# A nanobody at the strands and loops of a Roseburia cupin

The site on this Roseburia cupin posed a problem of mixed chemistry. Small nonpolar patches lay among acidic, basic and neutral polar groups, spread over strands and loops. A binder had to cover the nonpolar surface while leaving the polar groups with partners or access to water.

Target sequence: MSTLKNLPTEKAQPLDHLIDIREHQVVSMSLSNSDHVRMTMLAFADGEDVREEEYPGDTMYVLLDGEAYIYTKDQNYLLQKGETLMIPEGISHGVKGNGAFKLMQITVTG

Starting nanobody (VHH): EVQLQASGGGFVQPGGSLRLSCAASGSLSDFLLVGWFRQAPGKEREFVSAIYTGGSDKSYYADSVKGRFTISRDNSKNTVYLQMNSLRAEDTATYYCAPSLVGLHPKFFTYWGQGTQVTVSS

Residues are numbered sequentially along each chain, not by an antibody scheme. All structures and binding outcomes here were predicted by computer, and none was measured.

In the starting model, the binder's CDR1 reached target K5, D35, R38 and Y55, and its CDR2 met the target loop from E53 to P56. CDR3 touched target V26, S28, E48, V50 and E53. Each variant was compared with its parent, the best design up to that point.

## L to G at position 32 and L to F at position 101

This pair of changes was predicted to weaken binding. Binder L32 in CDR1 had rested against target R38 and Y55, and L101 in CDR3 against target S28. The variant had no reliable pose, so the missing side chain and the added ring remained equally suspect. The starting design stayed the parent.

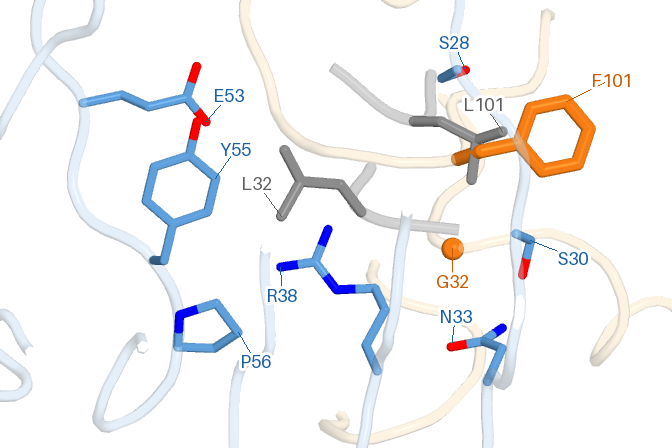
L to G at position 32 and L to F at position 101 near target S28, R38 and Y55, with old side chains gray, new ones orange and target residues blue. The close-ups each come from a single predicted structure, whose polar contacts are dashed; the description keeps to bonds found in a majority of the models.

## L to I at position 32 and Y to L at position 52

These changes brought a large predicted loss and were dropped. Binder Y52 in CDR2 had hydrogen-bonded to target E53 and the E54 backbone while lying against P56. Leucine could make neither bond, and isoleucine altered the shape facing target R38 and Y55. The binder could not be placed with confidence, and either change might have been responsible.

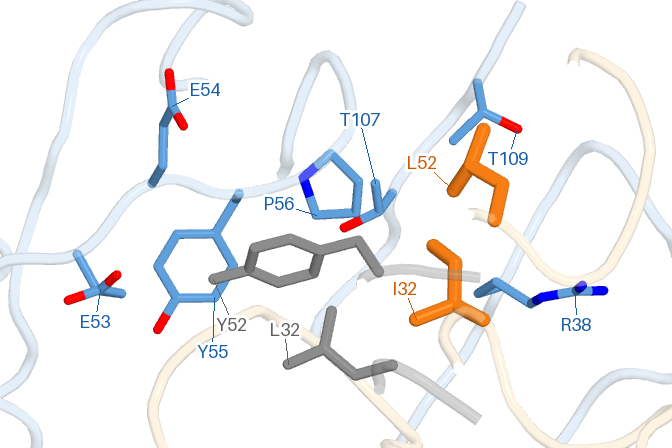
L to I at position 32 and Y to L at position 52 near target R38, E53, E54, Y55 and P56.

## L to S at position 101

Serine here was predicted to be advantageous. The binder gave up leucine's contact with target S28, and the backbone at position 101 gained a hydrogen bond to target R38. The smaller residue may have let the main chain approach arginine. Although binder L104 lost its packing against target E53, this variant became the parent.

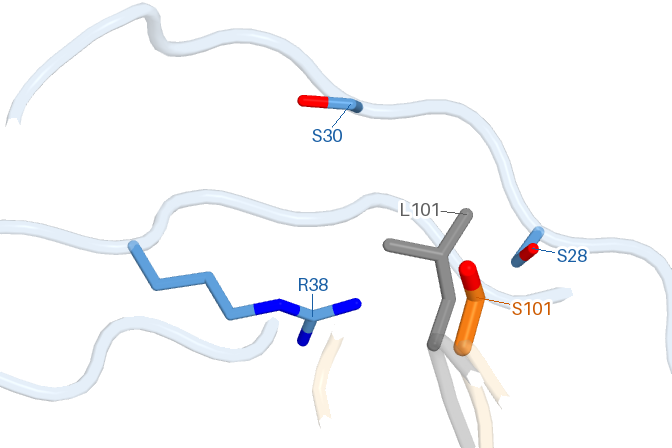
L to S at position 101 beside target S28, S30 and R38.

## D to N at position 30 and F to L at position 108

Together these were predicted to be severely damaging, and the parent was kept. Binder D30 in CDR1 had formed a salt bridge with target K5, while F108 in CDR3 had covered target V26 and V50. A charge and an aromatic ring disappeared at once, and no dependable pose showed which mattered.

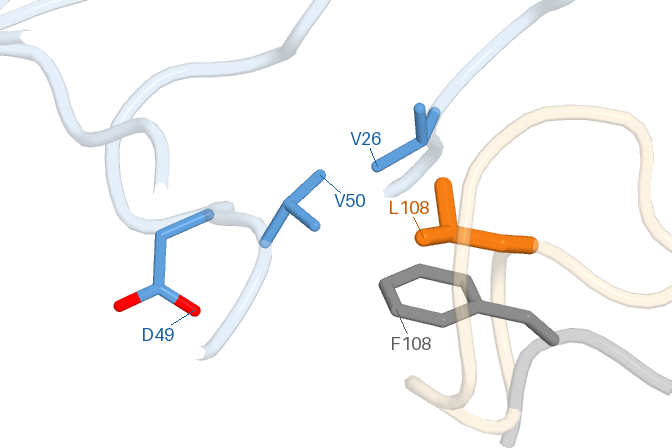
F to L at position 108 near target V26, D49 and V50.

## G to E at position 103

This variant was predicted to bind far worse and was discarded. Binder G103 in CDR3 had only grazed target V50 and E53. The new pose was uncertain, but glutamate plausibly crowded the loop, restricted its backbone or repelled E53.

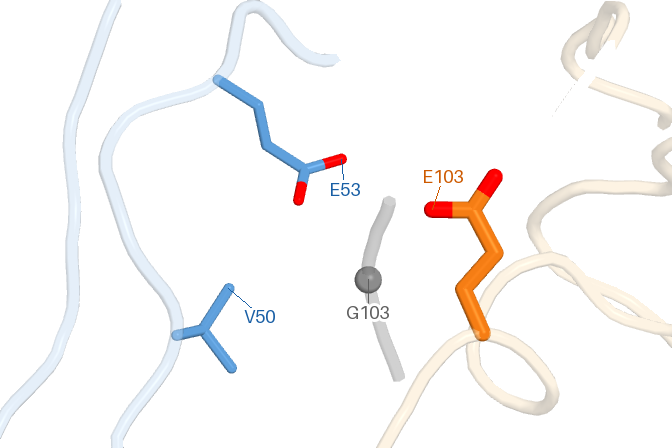
G to E at position 103, overlaid on the parent's pose near target V50 and E53.

## L to F at position 104

A large predicted loss ruled out phenylalanine too. Binder L104 in CDR3 had hydrogen-bonded to target E53 through its backbone, which phenylalanine could in principle also do. The ring may have disturbed the loop, but no trustworthy pose explained the result.

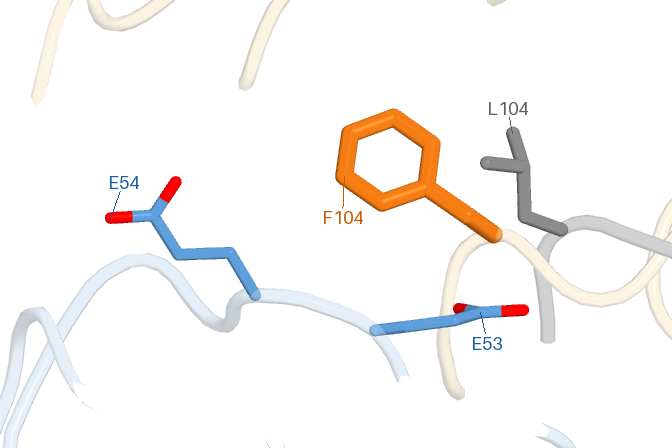
L to F at position 104 beside target E53 and E54.

## Y to N at position 52 and G to H at position 55

These CDR2 changes were predicted to weaken binding greatly and were not retained. Asparagine lacked the reach and flat face that binder Y52 had offered target E53, E54 and P56. Histidine added bulk where binder G55 had skimmed target P56 and T109. The pose was unresolved, as was each change's share of the loss.

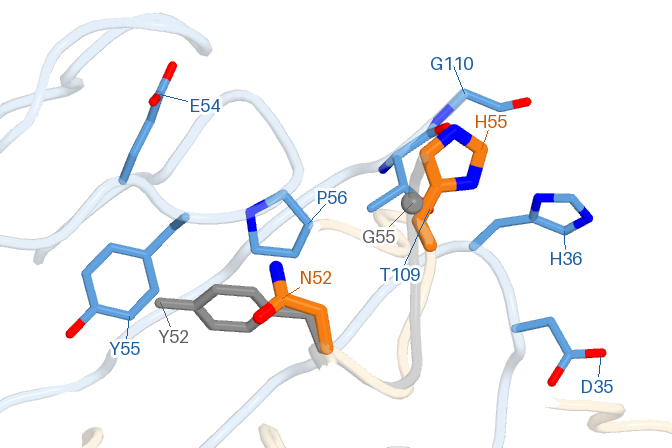
Y to N at position 52 and G to H at position 55, overlaid on the parent's pose near target E54, P56 and T109.

## S to Y at position 27 and Y to H at position 52

This combination gave a predicted gain. Binder S27 in CDR1 had made no lasting contact, whereas tyrosine lay against target N33, S34 and D35. Binder H52 lost the hydrogen bond to target E53, kept the one to the E54 backbone, and packed along E54, Y55 and P56. Binder L32 also reached target P56. Both rings appeared to suit these loops, although neither was tested alone, and both were carried forward.

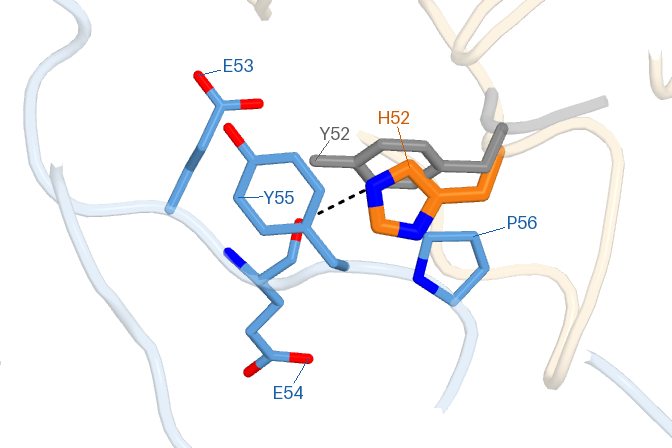
Y to H at position 52 beside target E53, E54, Y55 and P56.

## V to P at position 102

Proline was predicted to be highly damaging and was rejected. Like valine, it touched target V26 from CDR3. Elsewhere, however, binder S29 lost a hydrogen bond to the target S34 backbone, and binder H52 lost its packing against target E54. Proline's constrained backbone may have altered how the whole binder sat.

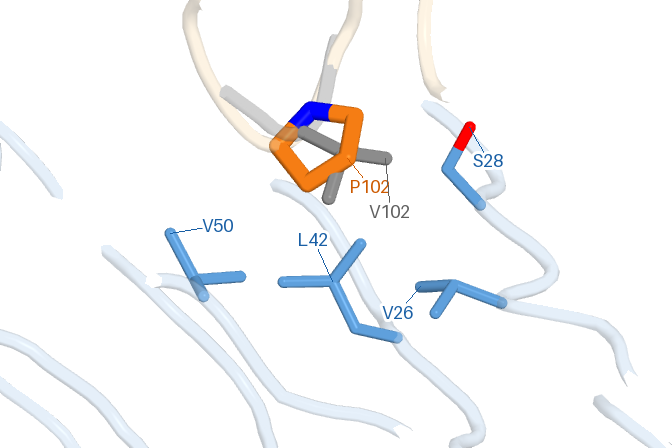
V to P at position 102 near target V26, S28, L42 and V50.

## D to N at position 30 and G to I at position 54

The variant was predicted to bind better and became the parent. Binder N30 traded the salt bridge with target K5 for hydrogen bonds to K5, S30 and N33, and also packed against S30. An amide both donates and accepts hydrogen bonds, which probably suited this polar cluster.

In CDR2, binder G54 had merely brushed target P56 and T109. Isoleucine contacted both, along with D35, R38 and T107, apparently filling open space. Binder F31 gained a backbone hydrogen bond to target R38. The credit could not be divided, but this result cast suspicion on leucine at position 108 in the earlier N30 variant.

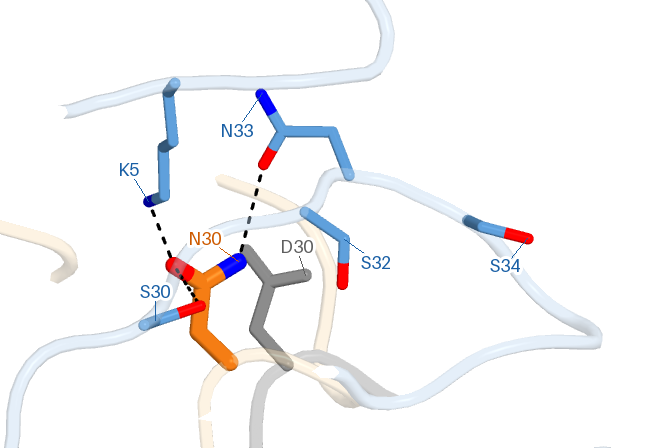
D to N at position 30 among target K5, S30, S32, N33 and S34.

## L to R at position 33 and I to V at position 54

A large predicted loss followed, and the parent stood. Binder L33 in CDR1 had hardly met target E53, whereas arginine formed a salt bridge with it, bonded to the E54 backbone and lay against Y55. Binder V54 retained only target P56 and T109.

The pose shifted. Binder L32 gained target T107 and binder Y60 gained target E54, but binder Y27 left target N33 and S34, and binder S29 lost its backbone partner at S34. The new contacts apparently did not repay the lost fit.

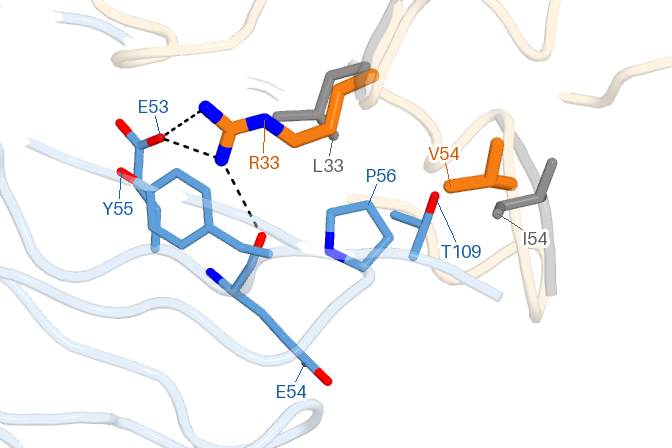
L to R at position 33 and I to V at position 54 near target E53, E54, Y55 and P56, with the parent overlaid on the new pose.

## L to E at position 32

Glutamate was predicted to weaken binding sharply and was not kept. Binder L32 had been nestled against target Y55 and P56. No convincing pose emerged, but burying a charge against those rings would probably have been costly.

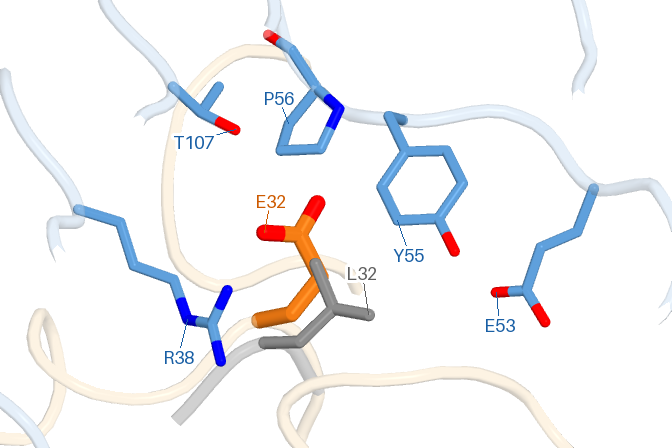
L to E at position 32, overlaid on the parent's pose near target R38, Y55 and P56.

## G to R at position 55 and S to K at position 101

The pair was predicted to bind far worse and was set aside. Arginine replaced a binder glycine beside target P56 and T109, and lysine put a positive charge where the binder backbone had bonded to target R38. Crowding or repulsion was plausible, but the model gave no settled pose.

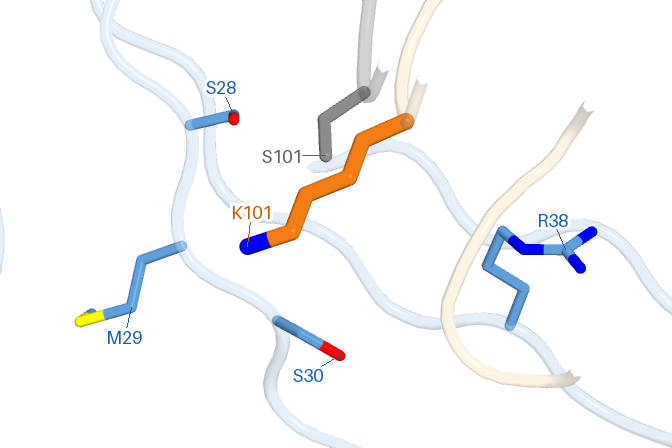
S to K at position 101 near target S28, M29, S30 and R38.

## Y to L at position 27 and L to F at position 33

These CDR1 changes produced a predicted loss and were dropped. In the parent, binder Y27 spanned target M1, N33, S34 and D35, whereas leucine reached only N33. Binder F33 remained at the fringe of target E53. Binder N30 lost its bond to target K5, while binder S29 and Y60 gained bonds to target D35 and E54, respectively. Reduced coverage at position 27 was a likely, though unisolated, cause.

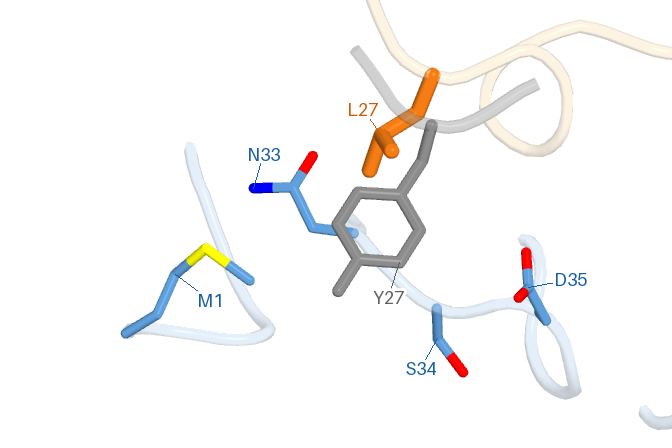
Y to L at position 27 beside target M1, N33, S34 and D35.

## L to N at position 32

Asparagine was predicted to be strongly damaging, leaving the parent in place. It was close to leucine in size and uncharged, yet gave no reliable pose. Taken with the glutamate result, this suggested that target Y55 and P56 needed a nonpolar partner.

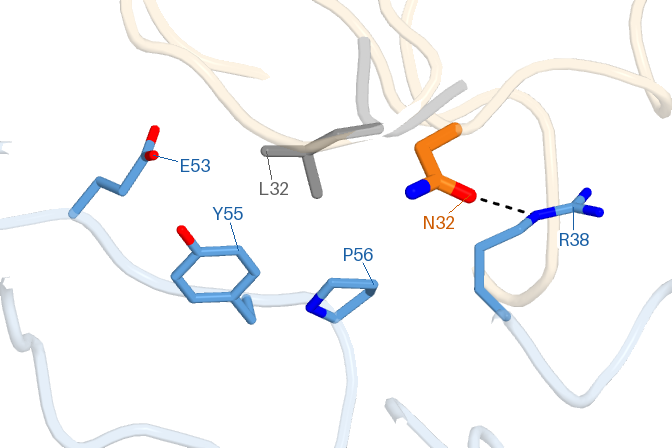
L to N at position 32 near target R38, Y55 and P56.

## I to V at position 54 and V to F at position 102

This variant showed a large predicted loss and was not adopted. Valine shortened the binder side chain that had spanned target D35, R38, P56, T107 and T109, while phenylalanine enlarged the one against target V26. With the pose in doubt, neither a gap nor a clash could be established.

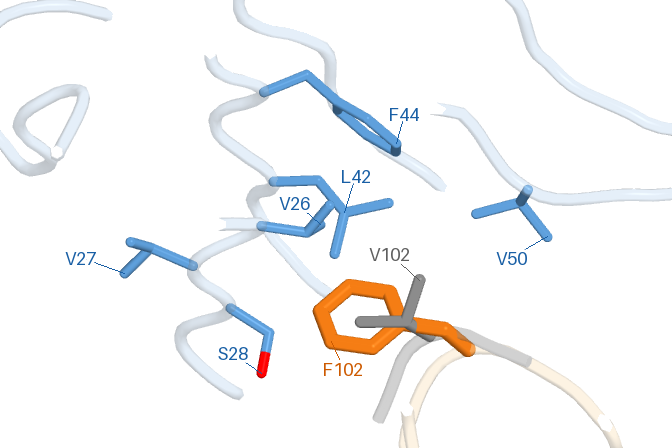
V to F at position 102 near target V26, S28, L42, F44 and V50.

## N to Y at position 30 and K to N at position 58

The two changes were predicted to weaken binding, and the parent was retained. Binder Y30 still lay against target S30 but lost asparagine's hydrogen bonds. In CDR2, the salt bridge from binder K58 to target E54 became a neutral hydrogen bond. New bonds from binder S56 to target E89 and binder Y60 to target E54 apparently did not compensate.

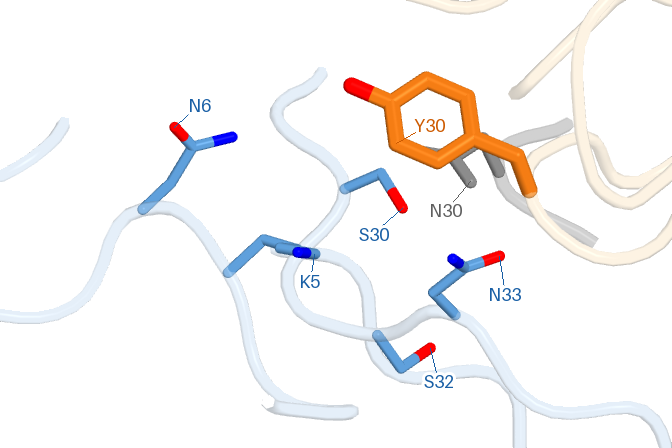
N to Y at position 30 near target K5, S30 and N33.

## G to L at position 55 and F to R at position 108

These changes were predicted to be very damaging and were discarded. Leucine added bulk beside target P56 and T109, and arginine replaced the binder ring on target V50 with a charged group. No credible pose remained. Every replacement of binder G55 had fared badly, but always alongside another change.

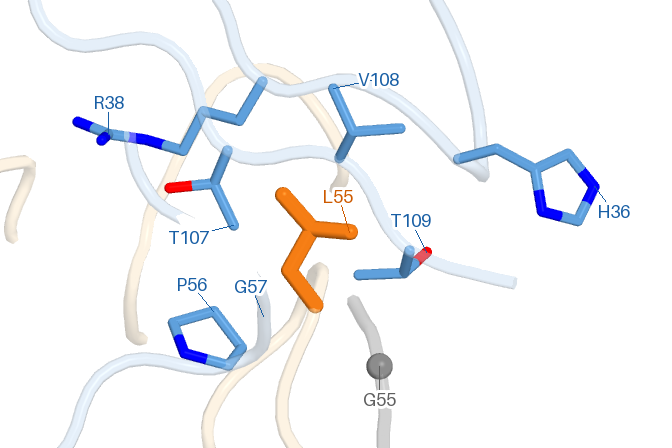
G to L at position 55, overlaid on the parent's pose near target R38, P56, T107 and T109.

## The final design and the preferences of the site

The best design carried S to Y at position 27, D to N at position 30, Y to H at position 52, G to I at position 54 and L to S at position 101. It had a confidently modelled interface and was predicted to bind far better than the start.

Final nanobody: EVQLQASGGGFVQPGGSLRLSCAASGYLSNFLLVGWFRQAPGKEREFVSAIHTIGSDKSYYADSVKGRFTISRDNSKNTVYLQMNSLRAEDTATYYCAPSSVGLHPKFFTYWGQGTQVTVSS

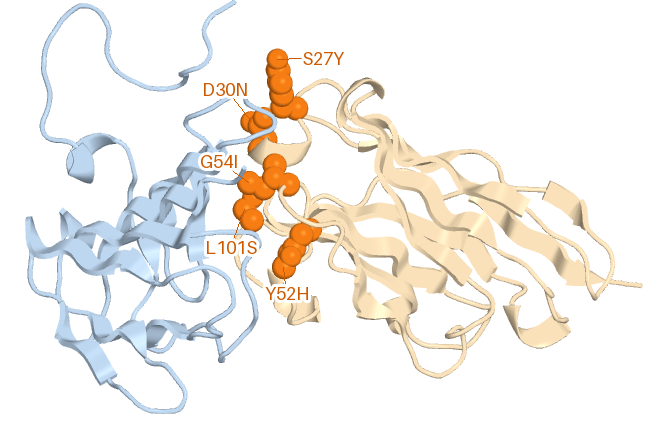
The final complex, with the target pale blue, the binder pale orange and the side chains that differ from the start as orange spheres.

In CDR1, the predictions favored a broad ring at position 27 over target N33 to D35, an amide at 30 among target K5, S30 and N33, and leucine at 32 against target Y55 and P56. In CDR2, they favored histidine at 52 along target E54 to P56, isoleucine at 54 reaching target R38, T107 and T109, and lysine at 58 opposite target E54. In CDR3, they favored a small residue at 101 with its backbone bonded to target R38, and valine at 102 and phenylalanine at 108 against target V26 and V50, respectively. Binder K107 retained its salt bridge with target E48 but was never varied.

The clearest things to avoid, each predicted to be damaging on its own, were polar side chains at binder position 32, proline at 102, glutamate at 103 and phenylalanine at 104. Paired changes also argued, less firmly, against replacing binder G55 or F108 or shortening I54.